Mutations in a minibinder against a MoaD/ThiS family protein

The target was a MoaD/ThiS family protein from a Chloroflexota bacterium: MQVSVALYGSARVVIGQPLVEVSFDSSTITLSQVLQHLIAAYPRAAPYLLDEAGRLPSFMRVLINNVRPDPDATLATVLHDKDRVALLVAVAGGE

The starting design was a helical minibinder of 86 residues: SKALRQVLRVIKRALQVLDELLDERNNRPLTKEEAKEIANKYIRELRRIFRKGIKKSGFSEERKRVIKEYIESMIELIKALVGDNQ

This is the structural model for those sequences.
Amino acid sequence: MQVSVALYGSARVVIGQPLVEVSFDSSTITLSQVLQHLIAAYPRAAPYLLDEAGRLPSFMRVLINNVRPDPDATLATVLHDKDRVALLVAVAGGE
Amino acid sequence: SKALRQVLRVIKRALQVLDELLDERNNRPLTKEEAKEIANKYIRELRRIFRKGIKKSGFSEERKRVIKEYIESMIELIKALVGDNQ
Repeated sequence: MQVSVALYGSARVVIGQPLVEVSFDSSTITLSQVLQHLIAAYPRAAPYLLDEAGRLPSFMRVLINNVRPDPDATLATVLHDKDRVALLVAVAGGE
Repeated sequence: SKALRQVLRVIKRALQVLDELLDERNNRPLTKEEAKEIANKYIRELRRIFRKGIKKSGFSEERKRVIKEYIESMIELIKALVGDNQ
């Protein structure tokens, strides 16, 4: 299966491209697995995608097929083949 | 730091605008015309937030550029949401 991840904000700069295709052998995956895959491929993106407790950063926004997922279970959201993920990642105040 | 808090305030205001747009889209079915009109309203507000943020801040030129890029990226996301007429 394959999902596309459209990157907005600082994630686009850190990862270096506006769109990343992610492929998996399974028929379904979670958003958490997509983010872990991105971190493995682009380690410098880690602090922008998940906090140290493994939660979404508070200023991040996620859309799946242009719809905001259940805020109580965003990372557990199940994705299917050809799903479109959009990530808007805030600039880290890294001074 | 005070500079970090100021940047986060501008980002938080921009995110509130985006959240309001997403809430309106989720609140009821919208026609294509309504969706475009709502998107244009919120894009104008995001641009206003940026202009006011620059004029009323002591931000460095580097920070102004970073905030501008973030807001422009958010506008791109909003345009992508309404550019899909499916």

The site centered on target strands bearing Y8, L63 and L88. Beside them lay the target's R61 and R68, a stretch running from G9 into a helix, and a loop beginning at A90. Binder helix 1 faced the two arginines, while helix 3 covered the nonpolar center. All structures and changes in binding described here were computed, not measured.

1. With E69F in place, predicted binding was stronger than for the starting design. The glutamate, on binder helix 3, had made no lasting contact, whereas the phenylalanine rested against target G9 and V13, probably shielding nonpolar surface from water. Other contacts shifted too: binder L15 reached target A90, binder Y70 left target L88 for G9 and S10, and binder L8 and L18 lost target F59 and R61, respectively. This variant became the running best.

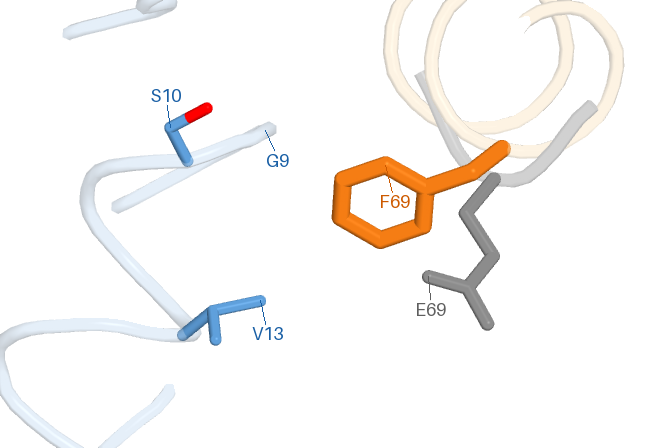
E69F near target G9, S10 and V13, with the old side chain in gray, the new one in orange and target residues in blue. In every panel, a dashed line is a polar contact in that particular model; a bond that most other predictions lack is treated as absent in the text.

2. The next mutation, L81I, made no appreciable difference to predicted binding. Leucine and isoleucine both lay against target L63 and N66 from the end of helix 3, suggesting that either branching pattern fitted there. The mutation was not kept.

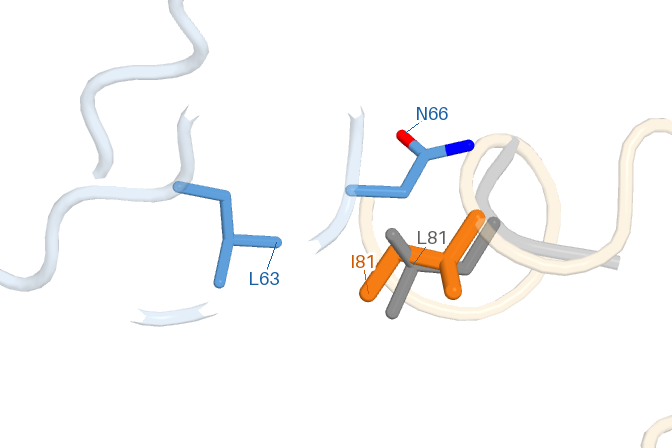
L81I beside target L63 and N66.

3. In silico, the affinity of Y70H/M74G was on par with the running best. On helix 3, histidine kept the tyrosine's contacts with target A90 and V91, lost G9, and exchanged a hydrogen bond to S10 for one to the V91 backbone. Glycine scarcely reached target L88, where methionine had packed, while binder L18 regained target R61. Gains and losses may have cancelled, and neither mutation was retained.

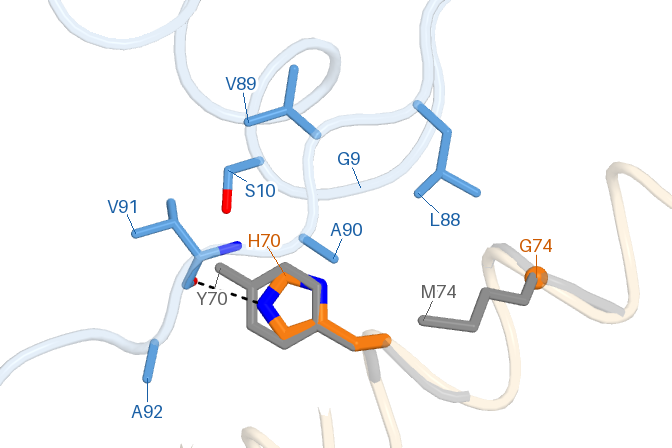
Y70H/M74G with target G9, S10 and L88 through A92.

4. I11L/D19I was predicted to be a far worse binder and was discarded. On helix 1, I11 had touched target A90, and D19 had formed salt bridges with target R61 and R68. The variant could not be placed reliably on the target, so its contacts were unknown. Removing a carboxylate from between two arginines was a plausible cause, although the mutations were not tested separately.

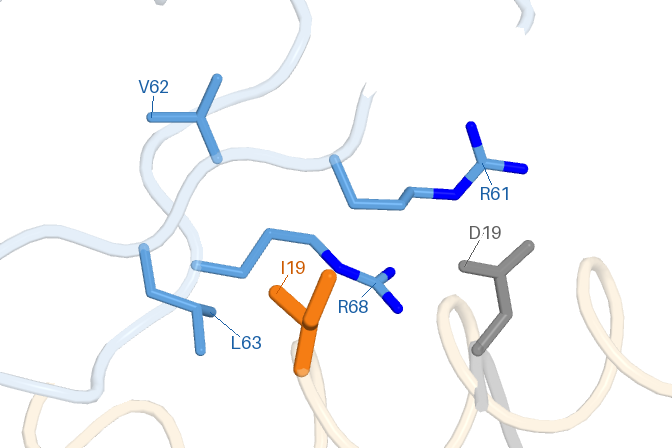
D19I laid onto the earlier design's pose, near target R61, L63 and R68.

5. With D84E, modelled binding stayed about the same as for the running best. The aspartate, in the binder's terminal loop, had paired with target R84, but the longer glutamate found no regular partner. That salt bridge apparently contributed little, as is common for ion pairs exposed to water. The aspartate stayed.

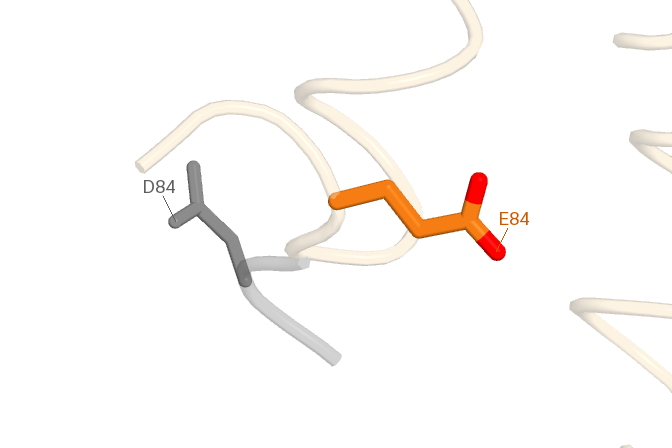
D84E, with the old binder laid onto the new pose.

6. Next came R25K/E76P, which greatly harmed predicted binding and was dropped. Lysine lost the hydrogen bond from binder R25 to the backbone of target N66. Proline still touched target Y8 but gave up the glutamate's salt bridge to target R12. Contacts also shifted elsewhere, with binder Y70 leaving target G9 and S10. Proline lacks a backbone amide hydrogen and may have distorted helix 3, though this pair alone could not assign the blame.

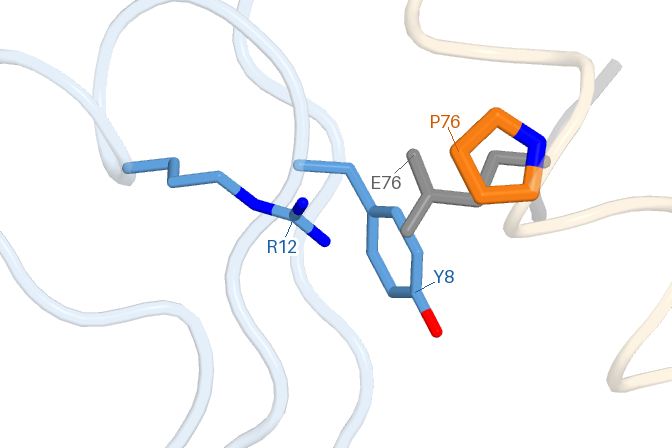
E76P beside target Y8 and R12.

7. The computed affinity of L8V/L77F roughly matched that of the running best. Valine only grazed target A92, from a helix 1 position that had lacked a stable contact. On helix 3, phenylalanine kept the leucine's contacts with target Y8, L63 and L88 and added A86. However, binder L22 lost target L63, and binder S73 lost its hydrogen bond to target G9. The larger ring seemed to fit at some cost to its neighbors, and the pair was not adopted.

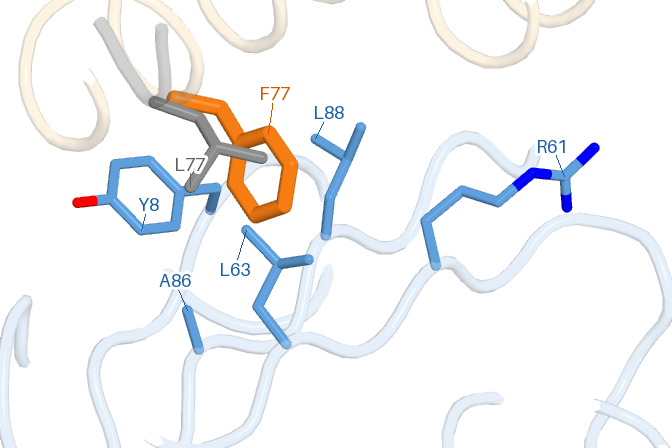
L77F among target Y8, R61, L63, A86 and L88.

8. D19E/L22R ranked as a far poorer binder in the prediction and was rejected. No dependable bound arrangement emerged. Previously, binder D19 had bridged target R61 and R68, and binder L22 had lain against target L63 and R68. Glutamate preserved the charge but altered its reach, while arginine replaced a nonpolar contact with a positive charge near the target's own. Either could have disrupted this part of the interface.

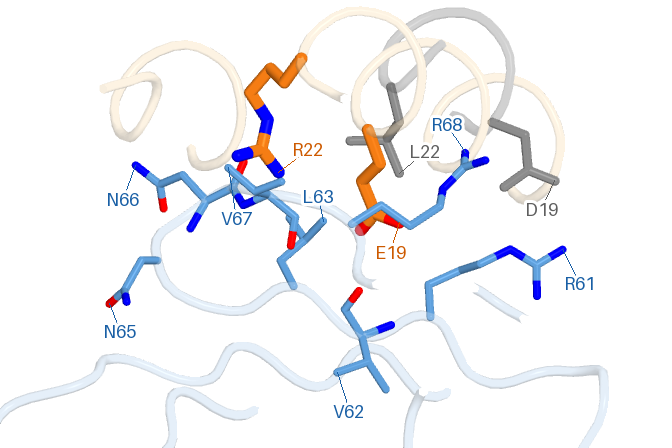
D19E/L22R laid onto the earlier design's pose, with target R61, L63, N66 and R68.

9. With L15M/S73L in place, predicted binding was far weaker than for the running best. Methionine, on helix 1, kept the contacts with target R61 and A90 and added F59. On helix 3, leucine pressed against target G9, where serine had made a hydrogen bond to the backbone. A bulky side chain may have crowded that spot and left a polar group unpaired, but the methionine could not be excluded as a cause. Neither mutation was kept.

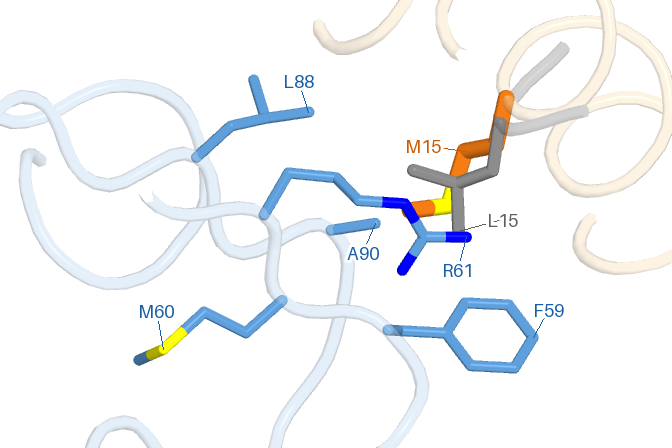
L15M near target F59, R61, L88 and A90.

10. The following pair, L77E/L81R, severely impaired predicted binding and was set aside. The two helix 3 leucines had together covered target Y8, L63, L88 and N66, and their replacement left no trustworthy model of the complex. Burying charged groups against this largely nonpolar surface would probably have cost them their hydration with little in return.

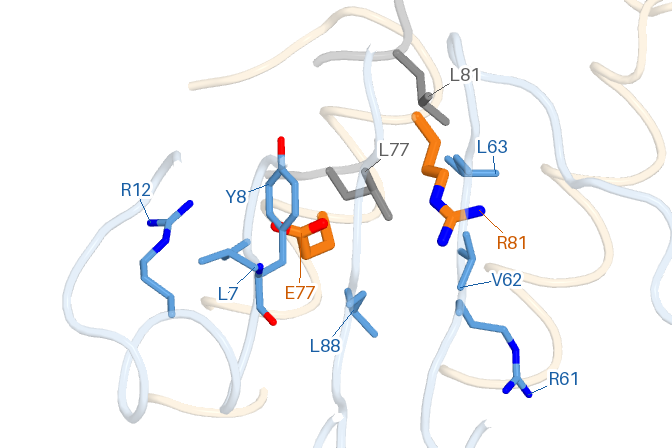
L77E/L81R laid onto the earlier design's pose, near target Y8, R12, R61, L63 and L88.

11. In silico, the affinity of L8K/Y70N improved over the running best. Lysine reached from helix 1 to target A92, where leucine had made no persistent contact, and binder V66 also settled against A92. Asparagine kept target A90 and hydrogen-bonded to the V91 backbone, giving up the tyrosine's packing against G9 and V91 and its bond to S10. A better fit along this target loop was a reasonable inference, though neither mutation could be credited alone, and histidine had made a similar bond in variant 3 without a net gain. Both mutations joined E69F in the running best.

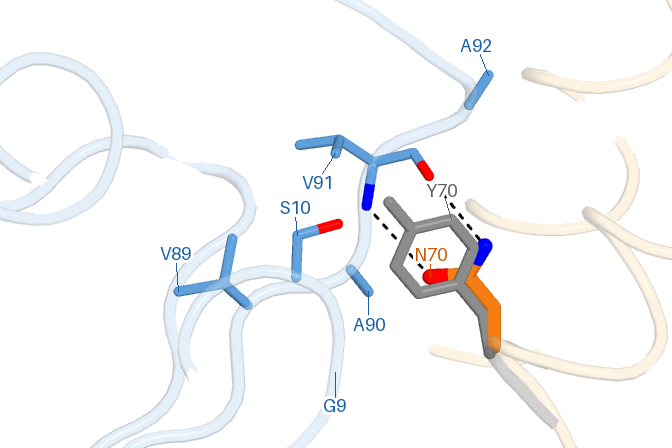
Y70N with target G9, S10 and V89 through A92.

12. D23T/M74I was predicted to be a neutral change. On helix 1, threonine replaced the aspartate's salt bridge to target R68 with a hydrogen bond, and on helix 3 isoleucine took over the methionine's contact with target L88. Binder D19 also traded its salt bridge to R68 for a backbone hydrogen bond, among other shifts. Target R68 thus appeared to accept uncharged polar partners. The running best was unchanged.

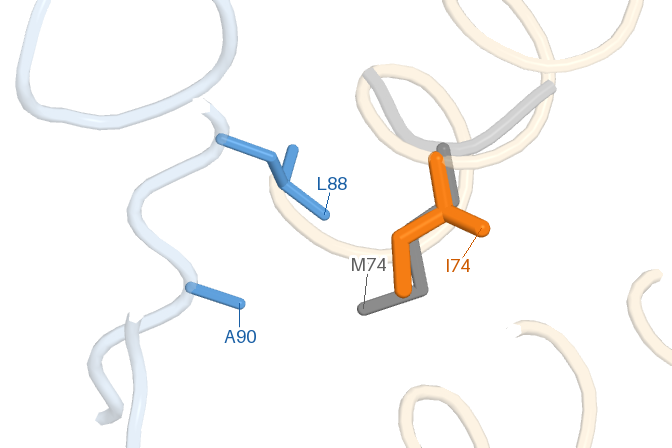
M74I beside target L88 and A90.

13. With K12E, expected binding was about as strong as for the running best. Neither side chain at this helix 1 position engaged the target consistently, which probably explained why reversing the charge mattered so little. The lysine was retained.

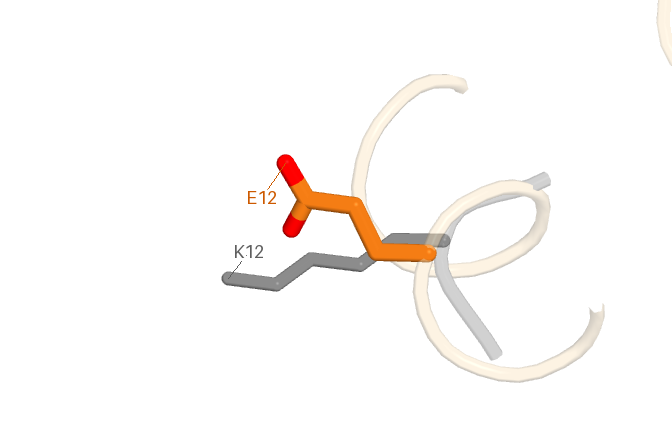
K12E on the binder.

14. The next case, F69T, hurt predicted binding and was not carried forward. Threonine lost the ring's contacts with target G9 and V13 and, like the original glutamate, made no lasting ones of its own. Together with variant 1, this single mutation suggested that the position rewarded a nonpolar side chain large enough to reach that patch.

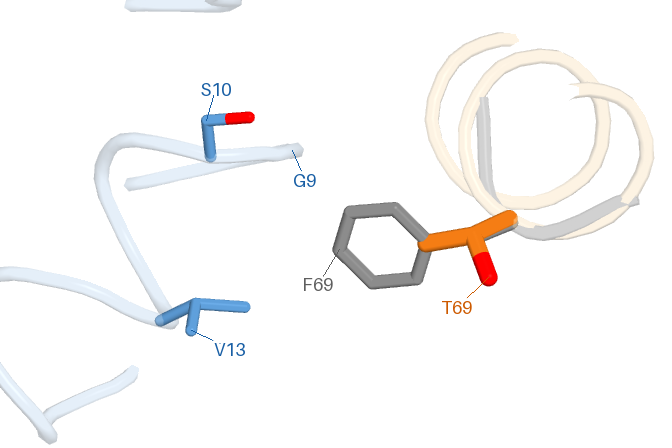
F69T near target G9, S10 and V13.

15. The modelled affinity of R25L/L77V was level with the running best, which stayed in place. Leucine lost the arginine's hydrogen bond to target N66. Valine held target Y8 and L88 but no longer reached L63, and binder M74 also parted from L88. A smaller nonpolar residue therefore seemed acceptable at binder position 77, and the tolerated loss of R25 pointed toward proline as the likelier problem in variant 6.

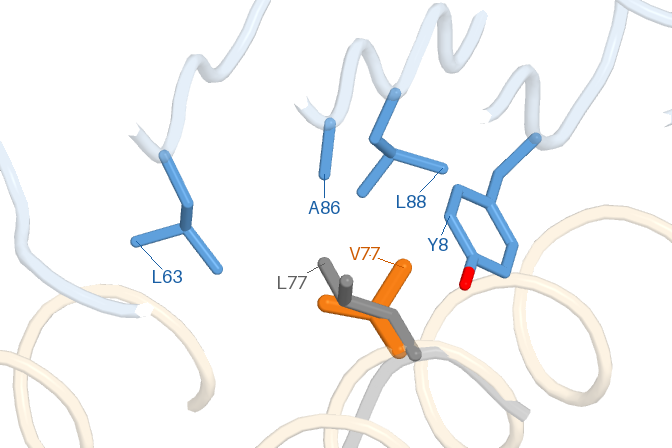
L77V among target Y8, L63, A86 and L88.

16. V66Q registered as neutral in the prediction and was not kept. Valine had rested against target A92 from helix 3, whereas glutamine only brushed A92 and G93, and binder K8 lost its contact with A92 as well. These two contacts thus seemed dispensable, leaving the gain in variant 11 without a clear structural explanation.

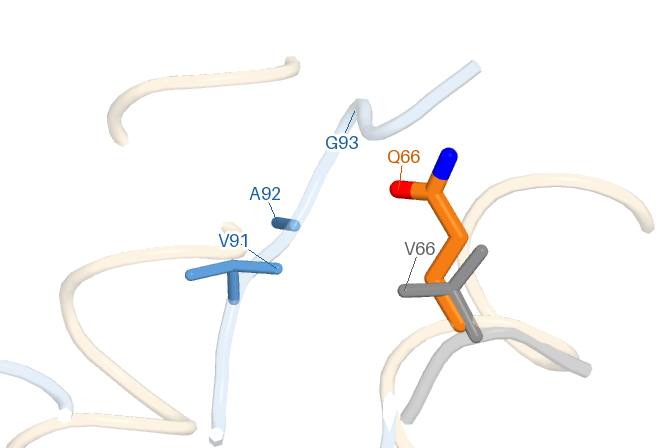
V66Q beside target V91, A92 and G93.

17. With R51E in place, computed binding was much the same as for the running best. The position lay on binder helix 2 and had no sustained contact with the target before or after, consistent with its indifference to charge. The arginine remained.

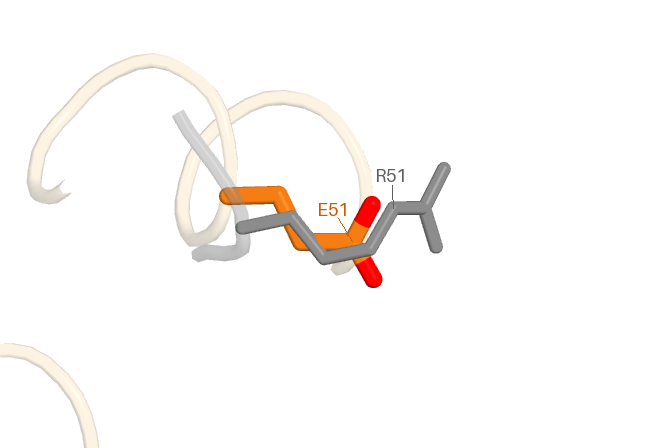
R51E on the binder.

18. The pair I11V/L22I left predicted binding essentially unchanged and was not adopted. Both helix 1 positions kept their target partners, A90 and A92 for valine and L63 and R68 for isoleucine. Binder L18 and D19 gained packing against target L88 and R61, respectively, while binder R25 lost its bond to target N66. Modest changes of shape appeared tolerable when these side chains stayed nonpolar.

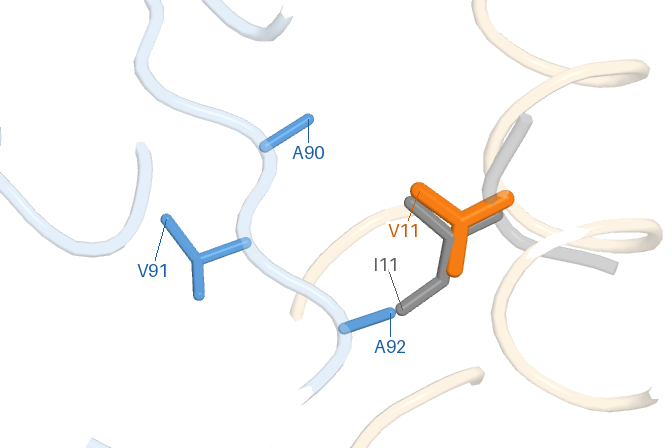
I11V beside target A90, V91 and A92.

The best design overall was variant 11, which carried L8K/E69F/Y70N and was predicted to bind far better than the starting design, with a confidently modelled interface: SKALRQVKRVIKRALQVLDELLDERNNRPLTKEEAKEIANKYIRELRRIFRKGIKKSGFSEERKRVIKFNIESMIELIKALVGDNQ

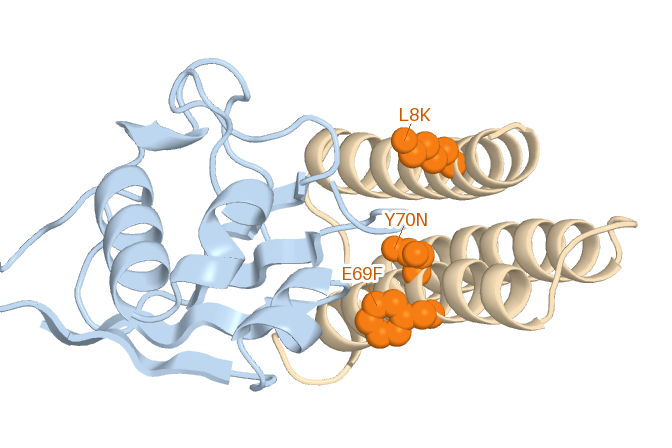
The whole final complex, with the target in pale blue, the binder in pale orange and the side chains that differ from the start as orange spheres.

The predictions favored a binder that covered target Y8, L63 and L88 with nonpolar side chains from positions 22, 77 and 81. Exact shape seemed secondary, since variants with isoleucine at 22 or 81, or valine or phenylalanine at 77, held their ground. The clearest single gain came from phenylalanine at binder position 69, against target G9 and V13. Along the target loop from A90 to A92, the favored design combined binder K8 and N70 with nonpolar residues at 11 and 15.

Around this center, the predictions favored keeping binder D19 opposite target R61 and R68, the small polar S73 against the backbone of target G9, and E76 beside target R12, although the evidence for each came from paired mutations. The substitutions tried at binder positions 12, 51, 66 and 84 made little difference. The changes to avoid, on the same paired evidence, were charges at 22, 77 and 81, a nonpolar or longer side chain at 19, bulk at 73, and proline within helix 3.